User: The target is a DUF2384 domain-containing protein from Alphaproteobacteria.

Target sequence: MQRAVVSLGTRWELTDDEMAVLLGGVSVRTYARWKVGQLGRAGIDTAARMSNLMGIHKALRLLFKDAARGYGWIKRENTTFGGKTALDVMLGGQLTDLMRVRSYLDTVRGAW

Starting antibody Fv, numbered sequentially along each chain: VH: QVQLQESGPGLVKPSETLSLTCTVSGFSVSTGALHWVRQAPGKGLEWLGVIILEGFKEYNTPFTSRLTISVDTSKNQFSLKLSSVTAADTAVYYCARHKQDQPWHWGQGTLVTVSS VL: EIVLTQSPDFQSVTPKEKVTITCRASQSVSSYLHWYQQKPDQSPKLLIKHASTLVSGIPSRFSGSGSGTDFTLTINSLEAEDAATYYCQQSLYISLTFGQGTKLEIK

In silico complex, binder last:
């Protein structure tokens, strides 16, 4: 899971600081070590955050044939988020912020 | 009963913005998938784009720079704006809605002619 | 982009005959392929959803088959009222596409 999350952060073009916020109890320095293959144990909260990030990715891959459109979606403004992007919501720093975006996409997929 | 009705000017000058409204009943514009589709005279159906849950938008690639789809929940309407039109944008414009496995519901269509 | 190619583009058909229209997708759409009928000056009307499911109220002479990339719409005994243009449409992904259409006329 950690390797997939690192790959996703690169494809989303996120900074190490942004990824550290999304992952919670992971420092920027620790994330930099993950990027070079120095993987460590993730706590329960970080594991839940990684699961939600992968769920967001999976939902976007099911919605968009072109993967690049799915990767770009998190940076598009959205009226449902008060004009903020999904990334802005996720950077709120709480697990529930990730769950909100995940739940939104699951609902979009179900409406489809 | 689900109904959709397109409205807007039937004639638009080149280089201006084509603006259409779809007024709906029998559902909320905040639900399902809301589409715009057009058909040039004598031609096939061309999907323009969709809005889902008010904020999830996707446009057909040729239109990404010119097309805006939006929702007005207070009026239960959704709309189309297509900027910088040419004669090639002359078509019958349909709004449509679907939800999951349910059949699509289409408006009756409105002809928009782009001409000086 | 998923391209849907219909065959034939045009067909003139005698009443009571069996008509077959094909739709080929440039890549798999699983069973997320739908068939529409459109008569002049009317909006499209859904006939078949998900490759083979007949929509309520559509006559049983219409049927659909296929999965993946190759799909067929069949009219087992053509009636005069079936003169129309027929379109396939995929919905596997949000970026929807339609086939170019098949026009059926009565001889």
């Amino acid at each position: 899971m950690q390797r997939a999350v690192v790959s996703l952060g690169t494809r989303w073009e996120l900074t190490d600081d942004e990824m550290a916020v999304l992952l919670g109890g992971v420092s920027v320095r620790t994330y930099a070590r993950w990027k070079v293959g120095q993987l460590g144990r993730a706590g329960i909260d970080t594991a839940a955050r990684m699961s939600n990030l992968m769920g967001i990715h999976k939902a976007l891959r099911l919605l968009f044939k072109d993967a690049a459109r799915g990767y770009g979606w998190i940076k598009r403004e959205n009226t449902t988020f008060g004009g903020k992007t999904a990334l802005d919501v996720m950077l709120g720093g709480q697990l529930t912020d990730l769950m909100r975006v995940r739940s939104y996409l699951d609902t979009v997929r179900g409406a489809w | 009963q689900v109904q959709l009705q397109e409205s807007g000017p039937g004639l638009v000058k080149p280089s201006e913005t084509l603006s259409l409204t779809c007024t709906v009943s029998g559902f909320s514009v905040s639900t399902g998938a809301l589409h715009w589709v057009r058909q040039a005279p004598g031609k096939g159906l061309e999907w323009l784009g969709v809005i889902i849950l008010e904020g999830f938008k996707e446009y057909n690639t040729p239109f990404t720079s010119r097309l805006t789809i939006s929702v007005d929940t207070s009026k239960n309407q959704f709309s189309l704006k297509l900027s910088s039109v040419t004669a090639a944008d002359t078509a019958v414009y349909y709004c449509a809605r679907h939800k999951q496995d349910q059949p699509w519901h289409w408006g009756q269509g409105t002809l928009v002619t782009v001409s000086s | 982009e998923i391209v849907l190619t219909q065959s034939p583009d045009f067909q003139s058909v005698t009443p009571k005959e069996k008509v077959t229209i094909t739709c080929r997708a440039s890549q798999s759409v699983s069973s997320y392929l739908h068939w529409y009928q459109q008569k002049p000056d009317q909006s499209p009307k859904l006939l078949i959803k998900h490759a083979s499911t007949l929509v309520s109220g559509i006559p049983s002479r219409f049927s659909g088959s296929g999965s993946g990339t190759d799909f067929t719409l069949t009219i087992n005994s053509l009636e005069a009222e079936d003169a129309a243009t027929y379109y396939c449409q995929q919905s596997l992904y949000i970026s929807l596409t339609f086939g170019q259409g098949t026009k059926l006329e009565i001889k």

Model: All structures and effects on binding discussed here are computed rather than measured.

User: With H: and L: marking the antibody's heavy and light chains, and target residues unprefixed, what do H:G55S and H:Q100R do?

Model: The pair is predicted to be beneficial, and this mutant becomes the template. In CDR-H2, H:Gly55 offers only a backbone hydrogen bond to Asn78, whereas H:Ser55 bonds to Thr80 and Tyr104, although the H:Leu53 backbone lets go of Thr80. In CDR-H3, H:Arg100 loses the glutamine's hydrogen bond to Gly110 but still rests against it and keeps the backbone bond to Ala111. A small hydroxyl plausibly suits the polar groups of Thr80 and Tyr104, but neither replacement is tested alone.

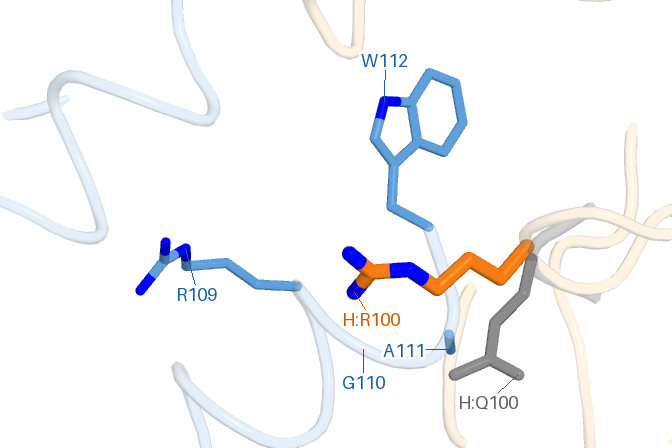
H:Q100R beside Gly110, Ala111 and Trp112, with the old side chain gray, the new one orange and target residues blue. Each close-up shows one of several predicted models, with close polar atoms joined by dashes; the text goes by what most predictions agree on, which may be fewer bonds.

User: What about H:L53S with L:I94W?

Model: This mutant is predicted to be strongly deleterious. H:Leu53 lies against Tyr104, Thr107 and Val108, a helical surface that serine hardly reaches. In CDR-L3, L:Trp94 still hydrogen-bonds to the Leu63 backbone and touches Trp112, but L:Ser91 and L:Leu96 lose Trp112, and L:Tyr93 loses Phe64. One replacement probably uncovers a nonpolar patch while the other crowds its loop.

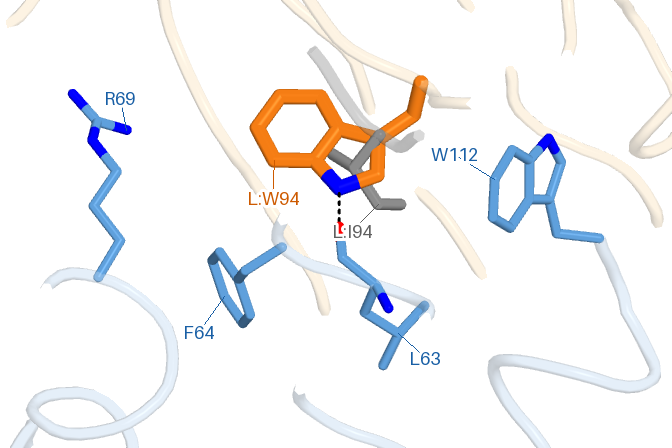
L:I94W among Leu63, Phe64, Arg69 and Trp112.

User: How do L:S91R, L:L92I and L:Y93R fare?

Model: Together they are predicted to be deleterious. L:Arg91 still hydrogen-bonds to Trp112, while L:Ile92 gives up only marginal contacts. L:Arg93 retains the tyrosine's contacts with Leu62, Phe64 and Lys65, adding Leu63 and a bond to the Arg61 backbone. However, L:Gln27 loses hold of Lys65. Extra positive charge near Arg61 and Lys65 may outweigh the new contacts.

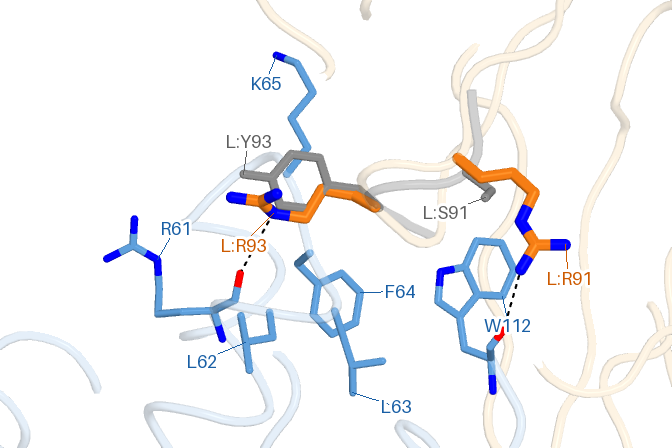
L:Y93R and L:S91R with the Arg61 to Lys65 stretch and Trp112.

User: And H:R100G, L:I94V and L:S95P?

Model: A strongly deleterious effect is predicted. H:Gly100 keeps the backbone bond to Ala111 but leaves Gly110. L:Val94 keeps its backbone bond to Leu63, while its packing shifts from Leu63 to Phe64. L:Pro95 grazes Arg69, where serine has no steady contact. Some contacts even form elsewhere, so the contacts explain the drop poorly. Proline may constrain CDR-L3 unfavorably.

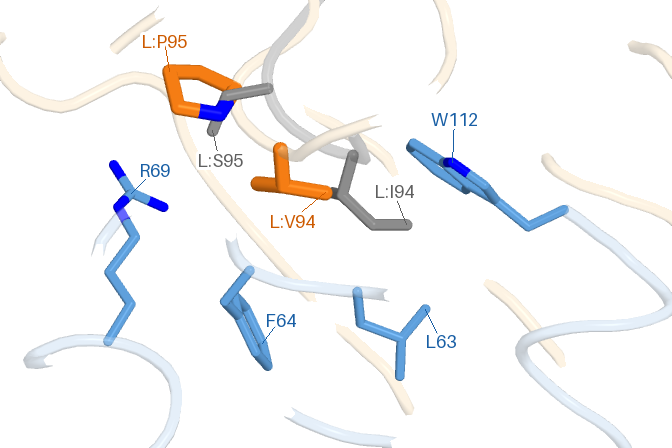
L:I94V and L:S95P near Leu63, Phe64, Arg69 and Trp112.

User: What happens with H:A33G, L:Y93F and L:I94V?

Model: The combination is predicted to be deleterious. In CDR-H1, the methyl group of H:Ala33 touches Trp112, and glycine loses that contact. L:Phe93 and L:Val94 preserve their predecessors' contacts, with the phenylalanine adding Leu63. Looser packing around Trp112 is a reasonable explanation, though the replacements cannot be separated.

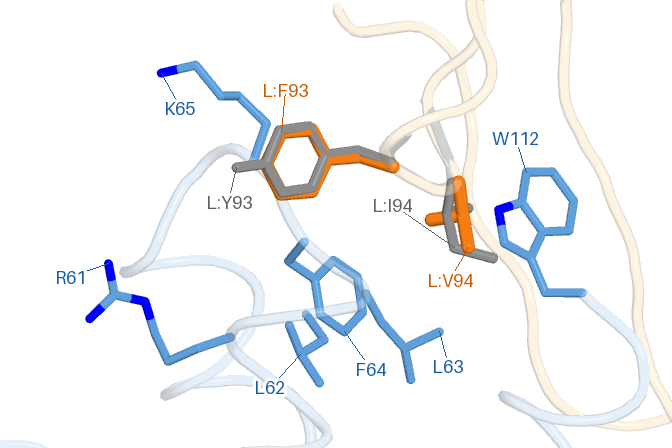
L:Y93F and L:I94V alongside Leu62, Leu63, Phe64, Lys65 and Trp112.

User: What is the effect of H:V50W, H:L53H and H:R100M?

Model: It is predicted to be strongly deleterious, and no reliable bound arrangement emerges. In the template, H:Val50 sits at the edge of Trp112, H:Leu53 covers the helix around Val108, and H:Arg100 meets Gly110 and Ala111. A bulky indole might crowd Trp112, and histidine is more polar than leucine, but there are no dependable new contacts to support either idea.

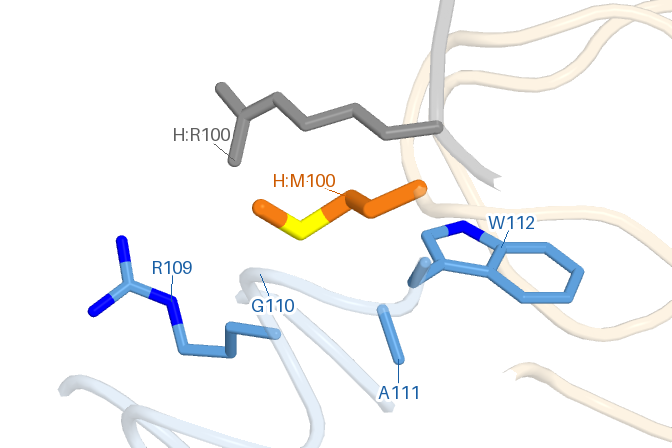
H:R100M laid onto the template's pose, near Gly110, Ala111 and Trp112.

User: How about H:S55Q, H:R100L and L:Y93D?

Model: These are also predicted to be strongly deleterious, with the antibody's placement uncertain. They remove the serine that bonds to Thr80 and Tyr104, the arginine beside Gly110, and the ring lying on Leu62, Phe64 and Lys65. Aspartate might seem a match for Lys65, but it would probably cover the hydrophobic neighbors poorly.

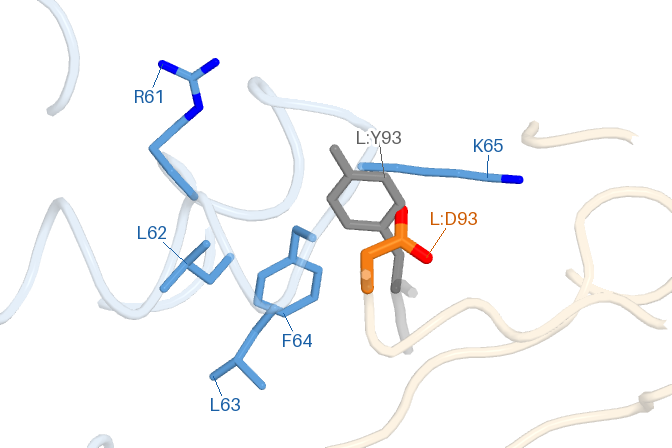
L:Y93D beside the target's Arg61 to Lys65 stretch.

User: What do H:F56M and H:E58Q do?

Model: This CDR-H2 pair is predicted to be strongly deleterious. H:Phe56 nestles among Leu63, Phe64, Trp73, Tyr104 and Val108, and methionine no longer packs against Leu63 or Tyr104. H:Glu58 forms salt bridges with Arg69 and Arg76, while neutral glutamine hydrogen-bonds to Arg69 and loses Arg76. A less filled hydrophobic pocket and lost charge pairing could each contribute.

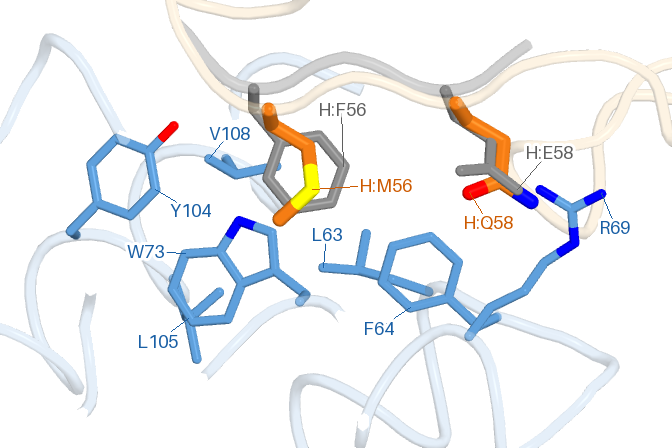
H:F56M and H:E58Q among Leu63, Phe64, Arg69, Trp73, Tyr104 and Val108.

User: And H:E58W with L:L92I?

Model: That mutant is predicted to be strongly deleterious too. H:Trp58 lies against Phe64, Trp73 and Arg76 but cannot form the glutamate's salt bridges. L:Ile92 stays peripheral. Elsewhere, H:Leu53 leaves Tyr104, L:Ser91 loses its bond to Trp112, and L:Ile94 stops packing against Leu63. Aromatic bulk seems a poor substitute for negative charge between these arginines.

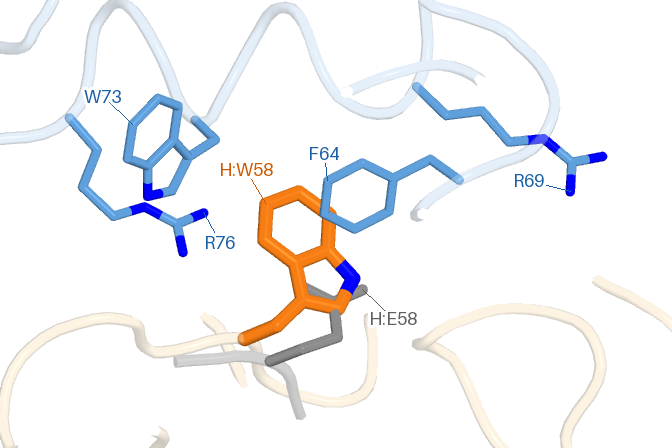
H:E58W with Phe64, Arg69, Trp73 and Arg76.

User: What comes of H:E54G, H:K57I and L:Y32S?

Model: They are predicted to be beneficial, and all three enter the template. H:Gly54 only brushes Thr79, as the glutamate does, and position L:32 in CDR-L1 has no steady contact either way. H:Ile57 makes a backbone hydrogen bond to Arg76, which the lysine scarcely reaches, and H:Leu53 shifts from Tyr104 to Ala111. Removing a positive charge near Arg76 may help, and glycine may let the loop settle, but the credit cannot be divided.

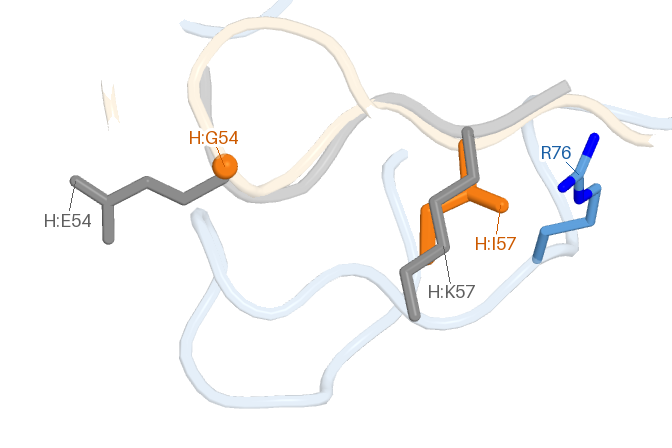
H:K57I and H:E54G shown with Arg76.

User: How does a mutant with H:L53T, H:F56G and L:Y93F compare?

Model: It is predicted to be strongly deleterious, and the complex cannot be modelled with confidence. Glycine removes the whole H:Phe56 ring from its pocket, and threonine offers less nonpolar surface than H:Leu53 to Thr107, Val108 and Ala111. L:Y93F removes only a hydroxyl, so the heavy-chain replacements are the likelier causes.

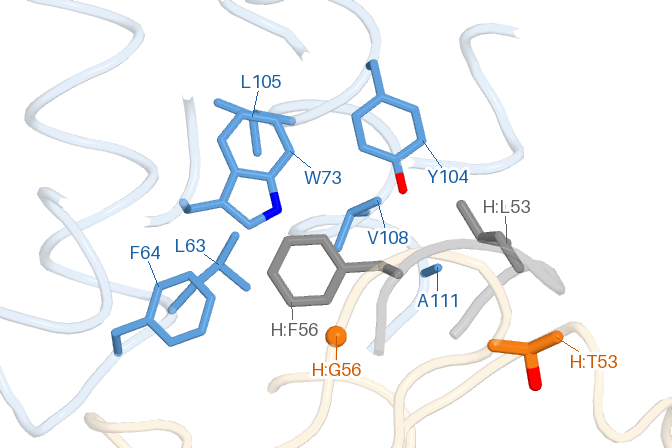
H:F56G and H:L53T near Phe64, Trp73, Tyr104, Val108 and Ala111.

User: What about H:R100G, H:D101G and L:L96V?

Model: A beneficial effect is predicted, making this the template. H:Gly100 gives up the arginine's current contact with Trp112 but keeps the Ala111 bond, which needs no side chain. H:Gly101 edges toward Trp112, where aspartate has no steady contact. L:Val96 touches Trp112 as leucine does, and H:Val50 now joins in. Smaller residues may let this C-terminal tryptophan seat better. H:R100G also appears in the unfavorable mutant with L:I94V and L:S95P, so the accompanying changes evidently matter.

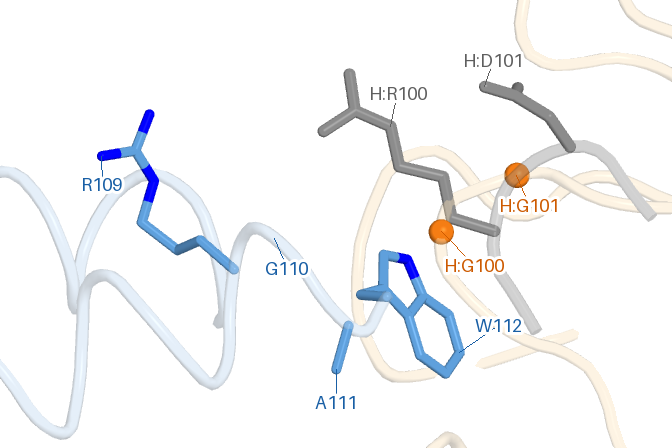
H:R100G and H:D101G beside Gly110, Ala111 and Trp112.

User: What follows from H:L34W, H:G54P and H:G100P?

Model: The set is predicted to be strongly deleterious. H:Pro100 touches Ala111 and Trp112 but loses the backbone bond to Ala111, consistent with proline's rigid ring and missing amide hydrogen. H:Pro54 leaves Thr79, and neighboring H:Leu53 loses Val108 and Ala111, suggesting a distorted loop. Position H:34 has no steady target contact before or after, so any effect there is probably indirect.

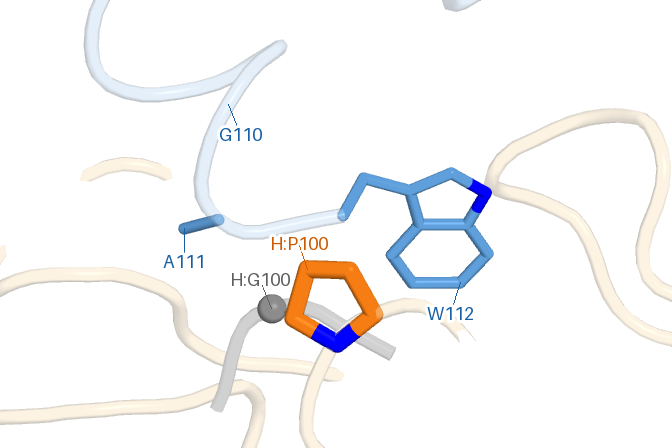
H:G100P next to Gly110, Ala111 and Trp112.

User: What if H:F56M and H:E58Q are combined with H:K99L?

Model: Against the current template, that is predicted to be deleterious. H:Met56 loses Leu63 and Tyr104, including the backbone bond to Tyr104, and H:Gln58 again trades the salt bridges for a hydrogen bond to Arg69. H:Leu99 sits more closely against Ala111 than lysine does, and the L:Tyr93 backbone gains a bond to Trp112, but these gains apparently fall short of compensating.

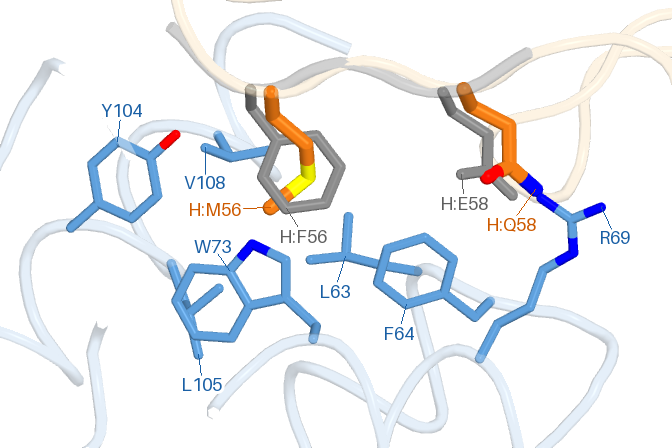
H:F56M and H:E58Q with Leu63, Phe64, Arg69, Trp73 and Tyr104.

User: And H:E58F, H:G100W and H:G101Y?

Model: These aromatic replacements are predicted to be strongly deleterious. H:Phe58 contacts Phe64 and Arg69 without any salt bridge. H:Trp100 keeps the Ala111 bond and adds packing against Gly110 and Trp112, while H:Tyr101 finds no steady partner. Every mutant lacking H:Glu58 so far falls behind, which points to its charge, although bulk in CDR-H3 may also cost something.

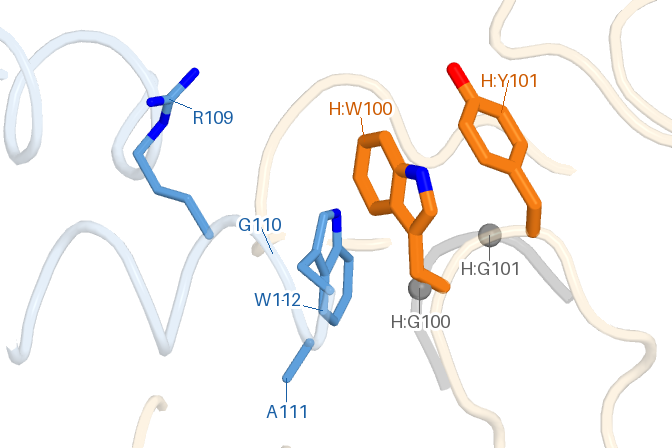
H:G100W and H:G101Y near Gly110, Ala111 and Trp112.

User: How do H:S55H, L:S91T and L:S95M perform?

Model: They are predicted to be deleterious. H:His55 keeps the hydrogen bonds to Thr80 and Tyr104 and also packs against them. L:Thr91 retains the backbone bond to Trp112, and L:Met95 reaches Arg69. However, H:Phe56 loses Leu63 and its backbone bond to Tyr104, and H:Val50 loses Trp112. The larger side chains may gain contacts by displacing more valuable ones.

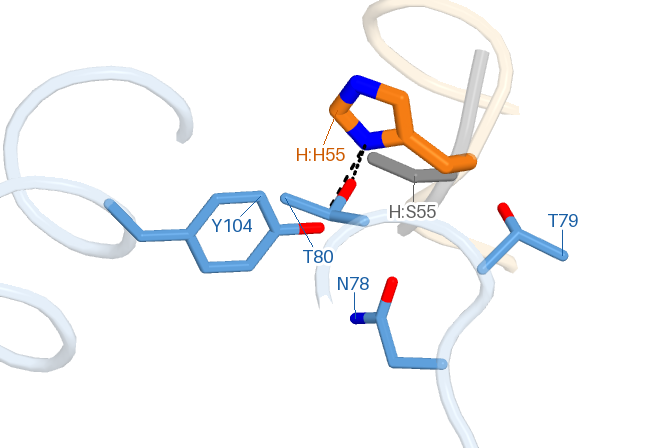
H:S55H among Asn78, Thr79, Thr80 and Tyr104.

User: What about H:H98S with L:L92I?

Model: This pair is predicted to be neutral, so the template stays. H:His98 lies against Trp112, whereas serine merely grazes Ala111, and L:Ile92 remains marginal. L:Tyr93 gains a backbone bond to Trp112 and loses Leu62. Either the histidine's contact matters little or the changes offset each other.

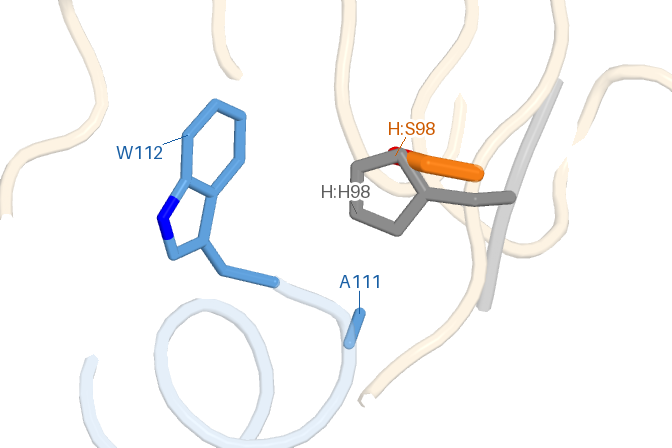
H:H98S beside Ala111 and Trp112.

User: What do H:G54N, H:S55H and L:L92Y do?

Model: Their joint effect is predicted to be strongly deleterious. H:Asn54 and L:Tyr92 only skim the target, like the residues they replace. H:His55 again bonds to and packs against Thr80 and Tyr104, and again H:Phe56 loses its bond to Tyr104 and H:Val50 leaves Trp112. The repetition suggests that histidine is too large here, though the contacts do not explain why this drop is steeper.

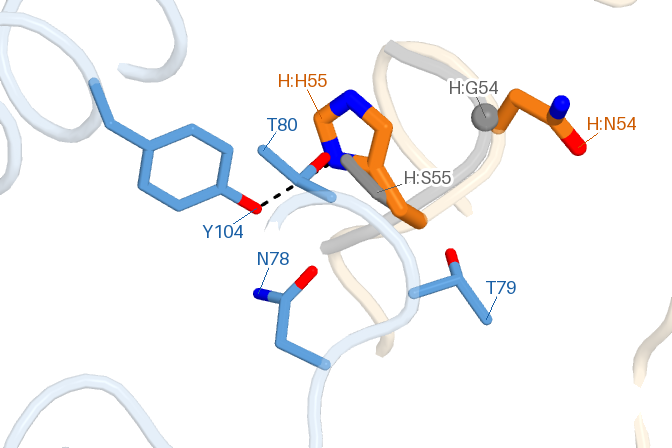
H:S55H and H:G54N near Asn78, Thr79, Thr80 and Tyr104.

User: Which design is best overall, and what does this target want from a binder?

Model: The best carries H:E54G, H:G55S, H:K57I, H:Q100G, H:D101G, L:Y32S and L:L96V relative to the start. Together they are predicted to be strongly beneficial, and the interface is modelled with confidence.

Final sequence: VH: QVQLQESGPGLVKPSETLSLTCTVSGFSVSTGALHWVRQAPGKGLEWLGVIILGSFIEYNTPFTSRLTISVDTSKNQFSLKLSSVTAADTAVYYCARHKGGQPWHWGQGTLVTVSS VL: EIVLTQSPDFQSVTPKEKVTITCRASQSVSSSLHWYQQKPDQSPKLLIKHASTLVSGIPSRFSGSGSGTDFTLTINSLEAEDAATYYCQQSLYISVTFGQGTKLEIK

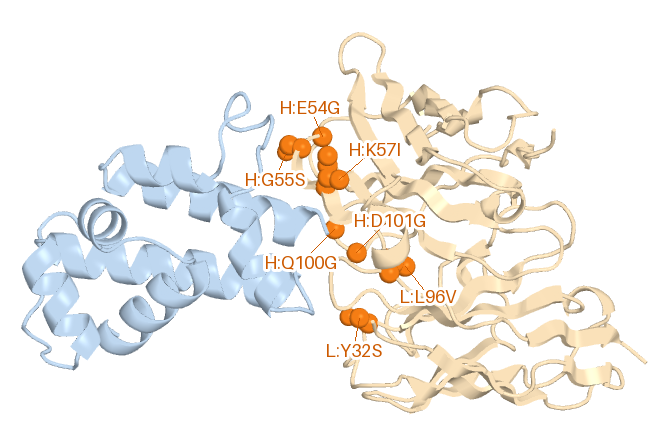
The whole final complex, with the target pale blue, the antibody pale orange and side chains that differ from the start as orange spheres.

The predictions favor a CDR-H2 that combines hydrophobic packing with charge pairing. That means an aromatic H:Phe56 in the pocket formed by Leu63, Phe64, Trp73, Tyr104 and Val108, aliphatic H:Ile52 and H:Leu53 over Val108, and an acidic H:Glu58 between Arg69 and Arg76. A small H:Ser55 bonds to Thr80 and Tyr104, while the H:Ile57 backbone meets Arg76.

They also favor enclosing Trp112 with modest side chains, including H:Ala33, H:His35, H:Val50, L:Ile94 and L:Val96. Backbone hydrogen bonds join H:Gly100 to Ala111, L:Ser91 to Trp112 and L:Ile94 to Leu63. The L:Tyr93 ring covers Leu62 through Lys65, with L:Gln27 also holding Lys65.

Because the replacements come in groups, what to avoid is inferred: removing the charge at H:58, shrinking H:33, H:53 or H:56, enlarging H:55 or L:94, charging L:93, and putting proline into the contacting loops. Extra contacts from a larger side chain tend not to pay in these predictions when they disturb the existing ones.